# Editing a minibinder against the terminase small subunit

Target, terminase small subunit: MTVKQLSLVKYAGEYFCTLADYTETRSTEGYSDSASVKSAVRTFVVKSDATKYISFRGEAQLKNIIQENKDNPHFHEEDFRGTRMGIIAWDMLEPLNNRFKENKEYKKAFAQFMKEANDYIEGQQSKESSDANETNDPTESRAIVIRTLRSELNRVDKEIEVRQINREKILQAINALESLEVE

Starting binder: GRLTRRERLRQYRRMKRLLRRIKRESFRMFRLFIRAYEAGKITHSELDRYYDYMMEFIDEMNDLIDDQYKTGKPSLRGLKRFYRNFKRNFLGML

Folding the sequences together gives this model.
Amino acid sequence: MTVKQLSLVKYAGEYFCTLADYTETRSTEGYSDSASVKSAVRTFVVKSDATKYISFRGEAQLKNIIQENKDNPHFHEEDFRGTRMGIIAWDMLEPLNNRFKENKEYKKAFAQFMKEANDYIEGQQSKESSDANETNDPTESRAIVIRTLRSELNRVDKEIEVRQINREKILQAINALESLEVE
Amino acid sequence: GRLTRRERLRQYRRMKRLLRRIKRESFRMFRLFIRAYEAGKITHSELDRYYDYMMEFIDEMNDLIDDQYKTGKPSLRGLKRFYRNFKRNFLGML
């Protein structure tokens, strides 16, 4: 039995695992089916911290994620062709692993994925830290601070964009409900 | 025994009618989260995430209904149980 390739997803400068990938690595023992496990995983994350779970709907949002991950060797674009996707903050994986029993078929694949992903994330963080510490020149130190602040601004701008898209989703849902009430 | 084509379509329509009611109830529940946001009890980011949680449930219900129609084995009680579990979990987040 072949196991699914697992993706590390970079979004707005932070790292995530998809809800779909994580669910595949969990046992369905004690649940009716895989959909029940998926629902339980999502509920656990949202109850713990609603900001740790992000949902995307629509091809445009998925294309933006693909573009942000074009240089990420642990990102598997072929799994992102649907119309929706959910992602889980990387730091939620440890509590999730403690709560949900592992699928035995994924034991080796998940362990290897976690090792490779964690090594990659650490390497990216070391690269960023090394760049920040390369200079003693006050002018260059200020330039590094400005670059960091501009990166933070870009993250904030991306978050605003996501919120505007979510606002549109809410408005569409309200309009749909108002149409059903006329019936 | 398997349901006839006519019986499967009738059950599918019943399930879709149930889903419309569930959508309506889900949005009524979401208004409580909007009130919590307006009262400063949750952040805008949290409100957006609770909205996404609700919409994914609605999408999953729709998928389940379509699958049950395709397989010819509808379970209205199973769908209602799935909704009751969601409702308990969702309101518990307030």
């Amino acid at each position: 039995m072949t196991v699914k390739q697992l993706s590390l997803v970079k979004y707005a400068g932070e790292y995530f695992c998809t809800l779909a990938d994580y669910t595949e690595t969990r046992s369905t023992e004690g649940y009716s089916d895989s959909a029940s496990v998926k629902s339980a995983v999502r509920t656990f994350v949202v109850k713990s911290d609603a900001t740790k779970y992000i949902s995307f709907r629509g091809e445009a949002q998925l294309k933006n994620i693909i573009q942000e991950n074009k240089d990420n060797p642990h990102f598997h674009e072929e799994d992102f062709r649907g119309t929706r996707m959910g992602i889980i903050a990387w730091d939620m994986l440890e509590p999730l692993n403690n709560r949900f029993k592992e699928n035995k078929e994924y034991k080796k694949a998940f362990a290897q994925f976690m090792k490779e992903a964690n090594d990659y994330i650490e390497g990216q963080q070391s690269k960023e830290s090394s760049d920040a510490n390369e200079t003693n020149d006050p002018t260059e130190s200020r330039a590094i601070v400005i670059r960091t602040l501009r990166s933070e601004l870009n993250r904030v701008d991306k978050e605003i964009e996501v919120r505007q898209i979510n606002r549109e989703k809410i408005l569409q849902a309200i309009n749909a409900l108002e149409s059903l009430e006329v019936e | 025994g398997r349901l006839t084509r006519r019986e499967r379509l009738r059950q599918y329509r019943r399930m879709k009618r149930l889903l419309r009611r569930i959508k309506r109830e889900s949005f009524r529940m979401f208004r409580l989260f909007i009130r919590a946001y307006e009262a400063g009890k949750i952040t805008h980011s949290e409100l957006d995430r609770y909205y996404d949680y609700m919409m994914e449930f609605i999408d999953e219900m729709n998928d389940l209904i379509d699958d049950q129609y395709k397989t010819g084995k509808p379970s209205l009680r199973g769908l209602k149980r799935f909704y009751r579990n969601f409702k308990r979990n969702f309101l518990g987040m307030l």

All structures and binding outcomes here were predicted, and none was measured in an experiment.

## M55→R

The first mutant replaced M55, a residue in the binder's second helix that only grazed target R57. Per the model, M55→R probably impaired recognition of the target severely relative to the starting baseline. The mutant could not be placed reliably on the target. One plausible cause was repulsion between the new arginine and target R57.

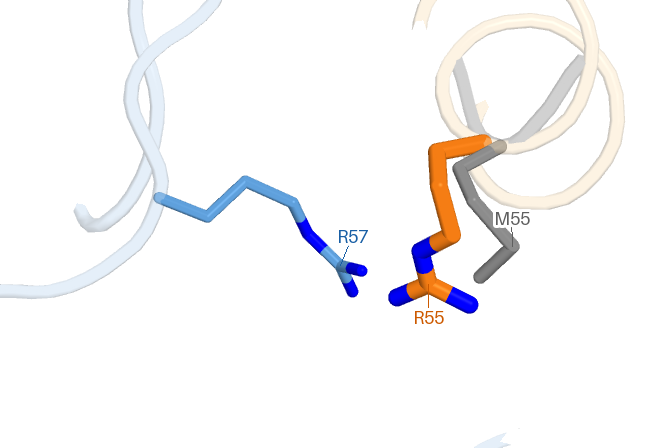
M55→R overlaid on the baseline pose near target R57, with the old side chain gray, the new one orange and the target's residues blue. In every panel, a dashed line is a polar contact in that particular model; only those that persist from model to model count as bonds in the text.

## Y50→D and D52→N

In helix 2, binder Y50 rested against target V46 and A50, and binder D52 against target S55. Editing both was likely a large setback for binding. No dependable complex emerged. Putting a carboxylate beside nonpolar side chains may have been costly, but neither edit was tested alone.

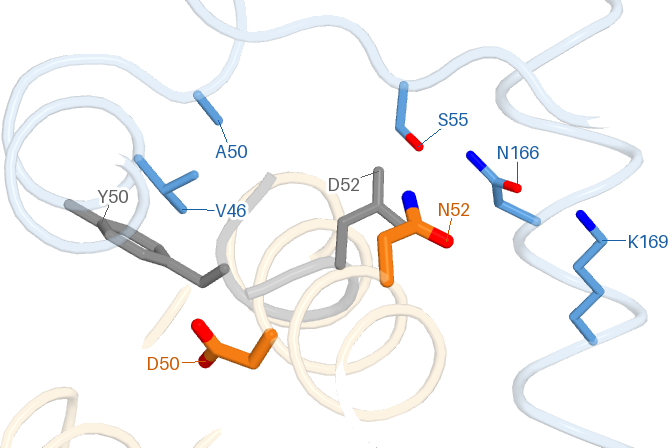
Y50→D and D52→N with target V46, A50, S55, N166 and K169.

## N89→V

Binder N89, in helix 3, lay against target T43. The predicted effect of N89→V was strongly unfavorable for binding. The mutant's position on the target was uncertain. Valine branches near the backbone and lacks a polar amide, so it may have been a poor neighbor for the threonine hydroxyl.

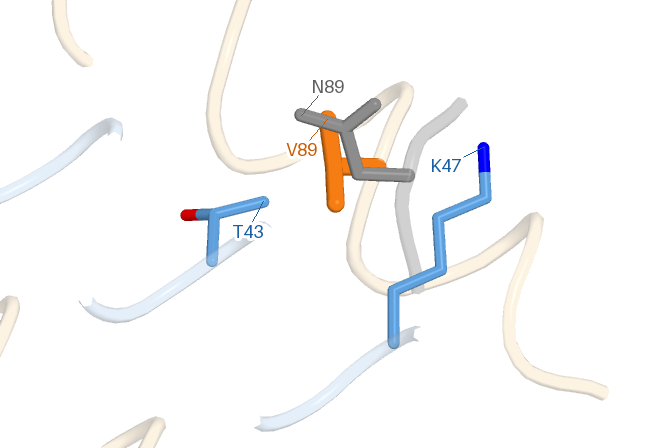
N89→V with target T43 and K47.

## E46→W

Binder E46, early in helix 2, contacted target A50. The mutant carrying E46→W fell far below the baseline in predicted binding. Its contacts could not be assigned with confidence, though the bulky indole may simply have lacked room.

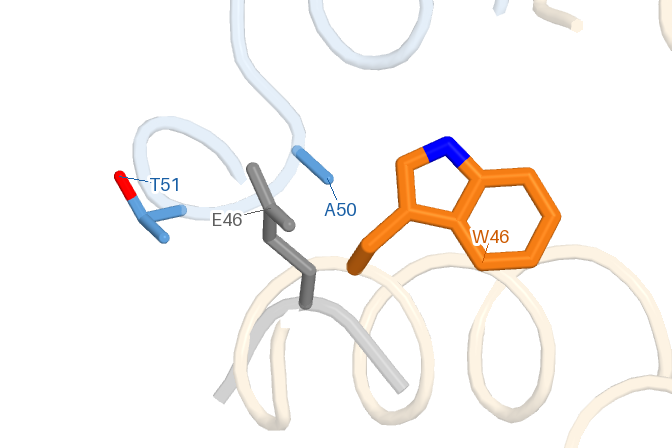
E46→W overlaid on the baseline pose beside target A50 and T51.

## S45→W

The neighboring binder residue, S45, only brushed target T51. Per the model, S45→W probably left recognition of the target intact, and the baseline stayed unchanged.

The tryptophan reached target V162, but binder H44, E46 and R49 lost their packing against target R163, A50 and I54, respectively. The gain and the losses may have cancelled out.

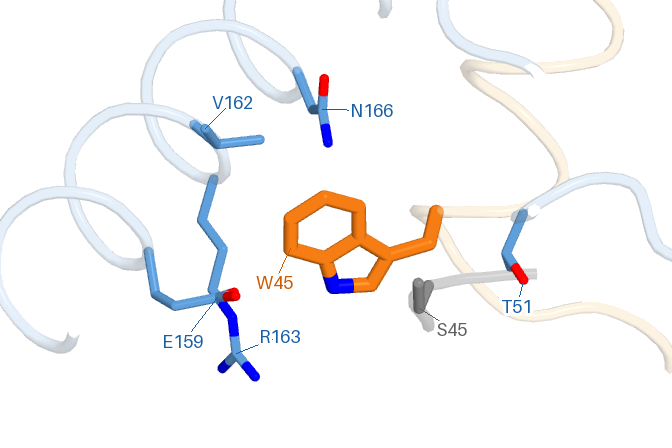
S45→W with target T51, E159, V162, R163 and N166.

## L9→I and D59→S

Binder L9, in helix 1, had no consistent contact with the target, whereas D59, in helix 2, formed a salt bridge with target R57. Together, the edits were likely a major setback for binding. The model found no convincing bound arrangement. Loss of the salt bridge was the more obvious suspect, although an effect of L9→I could not be excluded.

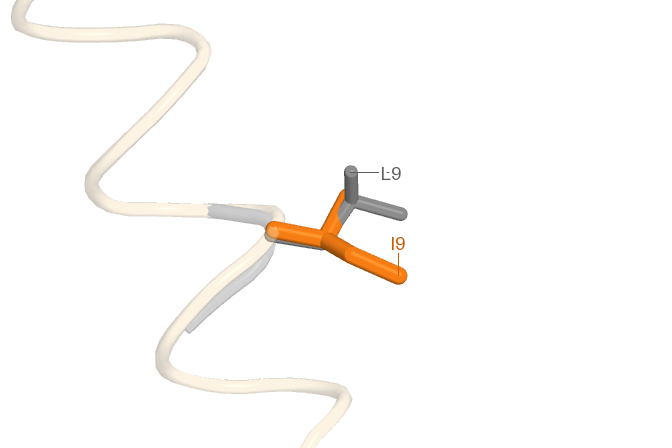
L9→I overlaid on the baseline pose, with no target residue near enough to draw.

## E56→D

Binder E56, midway along helix 2, packed against target R42 and Y53. It also formed a salt bridge with that arginine and hydrogen bonds with target Y53 and S55. The computed effect of E56→D was strongly favorable for binding, and this mutant became the baseline.

Aspartate kept those interactions and added a salt bridge to target R57. Being one methylene shorter, it probably held the same charge where both arginines could share it, with less flexibility to give up on binding.

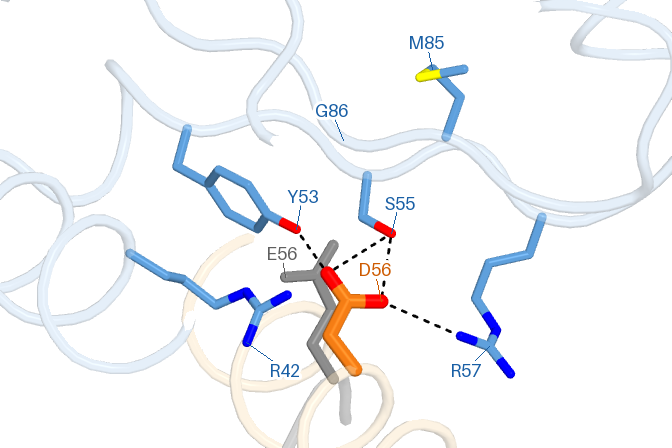
E56→D with target R42, Y53, S55 and R57.

## S45→E

This mutant put glutamate in place of binder S45, which still only skimmed target T51. With S45→E, the binder outperformed the baseline in modelled binding, and the edit was carried forward alongside E56→D.

Glutamate packed against target T51, so its longer reach may have firmed up a marginal contact. No new salt bridge appeared that would credit the charge itself.

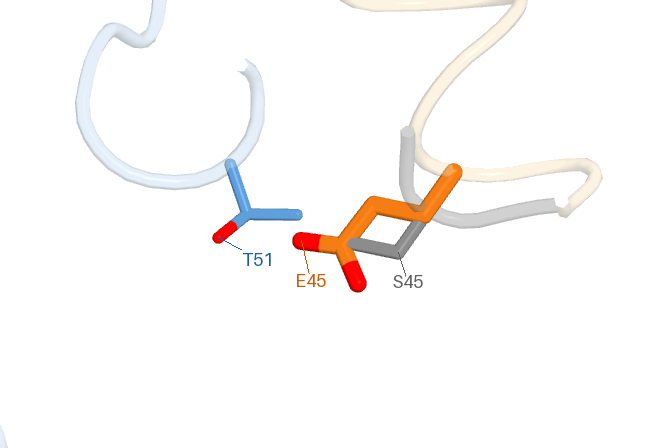
S45→E with target T51.

## R31→V and D59→Q

In this baseline, binder R31 in helix 1 leaned on target L177. Binder D59 formed salt bridges with target R57 and R84 and also packed against the latter. Per the model, the two edits probably impaired recognition greatly.

No trustworthy pose was obtained. Glutamine, like serine earlier, removed the charge at position 59, suggesting that an acid mattered there. Both mutants carried a second edit, however, so neither isolated that effect.

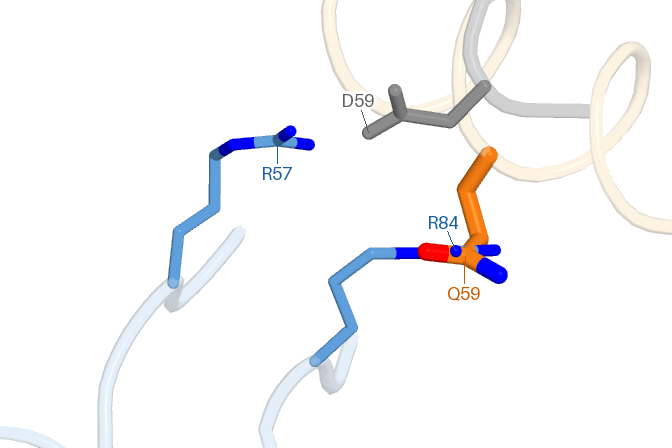
D59→Q overlaid on the baseline pose beside target R57 and R84.

## Y53→Q

Binder Y53, in helix 2, lay across target R42, T43 and V46 and hydrogen-bonded to the threonine. Y53→Q was likely a severe setback for binding. The bound geometry was left unresolved. Glutamine can form hydrogen bonds, but it presumably could not replace the broad aromatic surface covering this target helix.

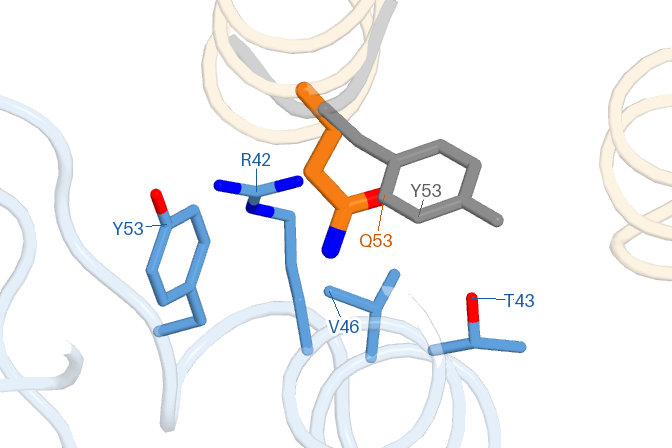
Binder Y53→Q overlaid on the baseline pose with target R42, T43, V46 and Y53.

## D56→I

Binder D56 packed against target R42, paired with the charges of target R42 and R57, and hydrogen-bonded to target Y53 and S55. The predicted effect of D56→I was unfavorable for binding, so aspartate stayed.

Isoleucine retained only the packing against target R42. Elsewhere, binder D52 and F82 lost their packing against target S55 and S39, respectively, and binder E60 lost its salt bridge to target K38. A hydrocarbon could apparently occupy this site but could not satisfy its polar partners.

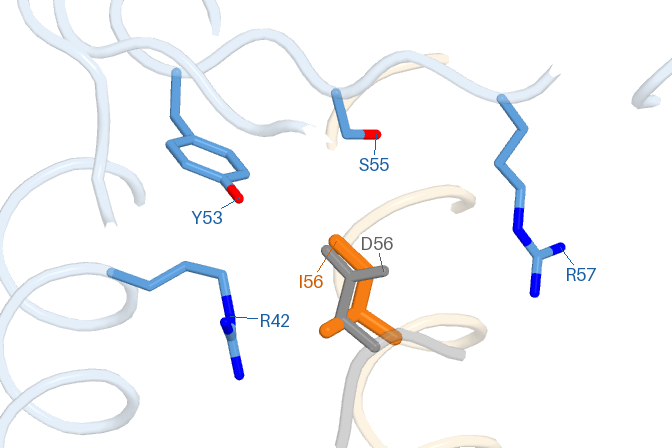
D56→I with target R42, Y53, S55 and R57.

## F27→I

Binder F27, in helix 1, sat against target A176 and L180. The mutant carrying F27→I underperformed the baseline by a wide margin in computed binding. The model could not settle on a placement. Isoleucine is also hydrophobic, so the ring's reach and flat shape probably mattered on this nonpolar stretch of target helix.

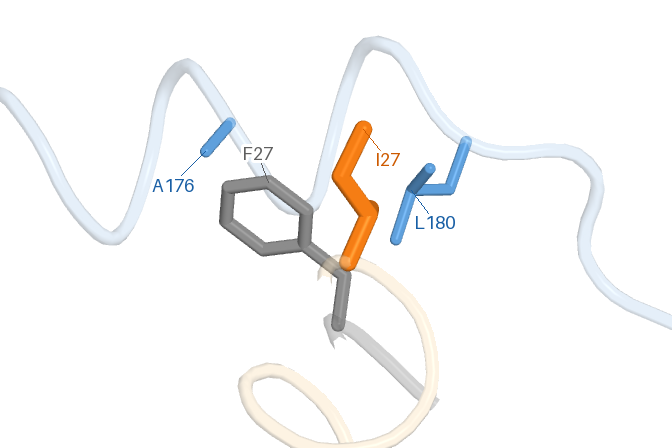
F27→I overlaid on the baseline pose beside target A176 and L180.

## F82→A

Binder F82, in helix 3, touched target S39. Per the model, F82→A probably left recognition about the same, and the baseline kept its phenylalanine. Alanine made no persistent target contact, suggesting that the ring's contact with a small polar residue had contributed little.

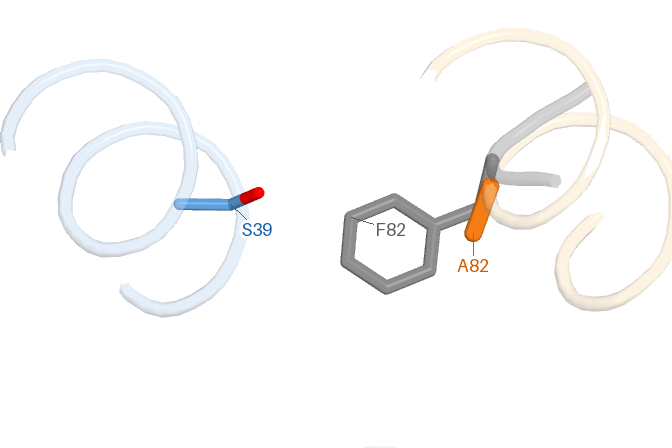
F82→A with target S39.

## E60→D

Binder E60, in helix 2, formed salt bridges with target K38 and R42 and packed against the lysine. E60→D was likely an improvement in predicted binding, and it joined the baseline.

Aspartate gave up that packing but kept the salt bridges and added another to target R84. Binder D56 also paired with target R84, binder D48 gained a hydrogen bond to target N166, and binder F82 reached target A35. The shorter acid may have let the helix sit more snugly among the basic side chains.

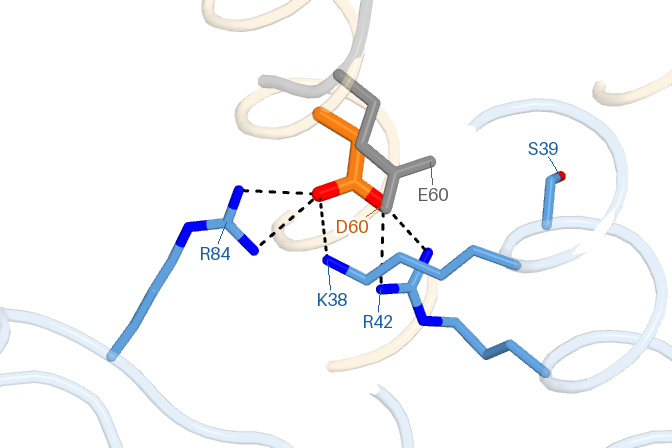
E60→D with target K38, S39, R42 and R84.

## D48→I and F57→E

In helix 2, binder D48 packed against and hydrogen-bonded to target N166, while binder F57 made only glancing contact with target R42. The modelled effect of D48→I with F57→E was favorable for binding, and both edits were kept.

Binder I48 still touched target N166, without the hydrogen bond. Binder E57 hydrogen-bonded to target S39 and lay against target R42, forming a salt bridge. Binder D52 gained a hydrogen bond to the backbone of target S55, and binder M55 settled against target R57. On the other hand, binder F30 lost contact with target A173, and binder R49 approached the like charge of target K169. Another acid facing the basic patch was a plausible source of the gain, but the two edits were never separated.

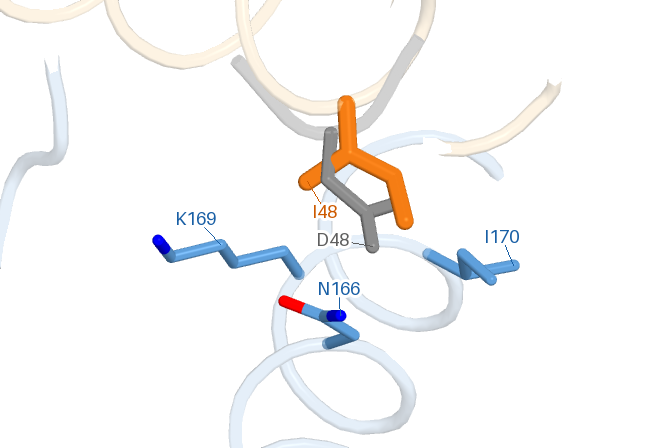
D48→I with target N166, K169 and I170.

## S45→E, D48→I, E56→D, F57→E and E60→D together

The best design carried these five edits, all in helix 2. It was predicted to bind far better than the starting binder, and its interface was modelled with confidence.

Final binder: GRLTRRERLRQYRRMKRLLRRIKRESFRMFRLFIRAYEAGKITHEELIRYYDYMMDEIDDMNDLIDDQYKTGKPSLRGLKRFYRNFKRNFLGML

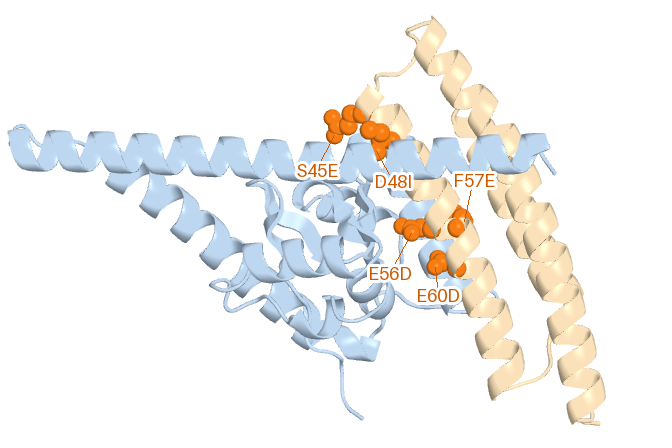
The final complex, with the target pale blue, the binder pale orange and the side chains that differ from the start as orange spheres.

The predictions favored an acidic face on binder helix 2, where positions 56, 57, 59, 60 and 63 met target K38, R42, R57 and R84. Length mattered as well as charge, since aspartate beat glutamate at both 56 and 60. Glutamate was preferred at binder position 45, while I48 and E57 were supported only as a pair.

They also favored keeping aromatic rings against the target's helices: binder Y53 over target R42, T43 and V46, and binder F27 near target A176 and L177. Binder Y50, against target V46 and A50, probably belonged in this group, though it was never edited alone.

The predictions argued against a positive charge at binder position 55, tryptophan at 46, isoleucine at 27 or 56, glutamine at 53, valine in place of N89 and, less certainly, a neutral residue at 59.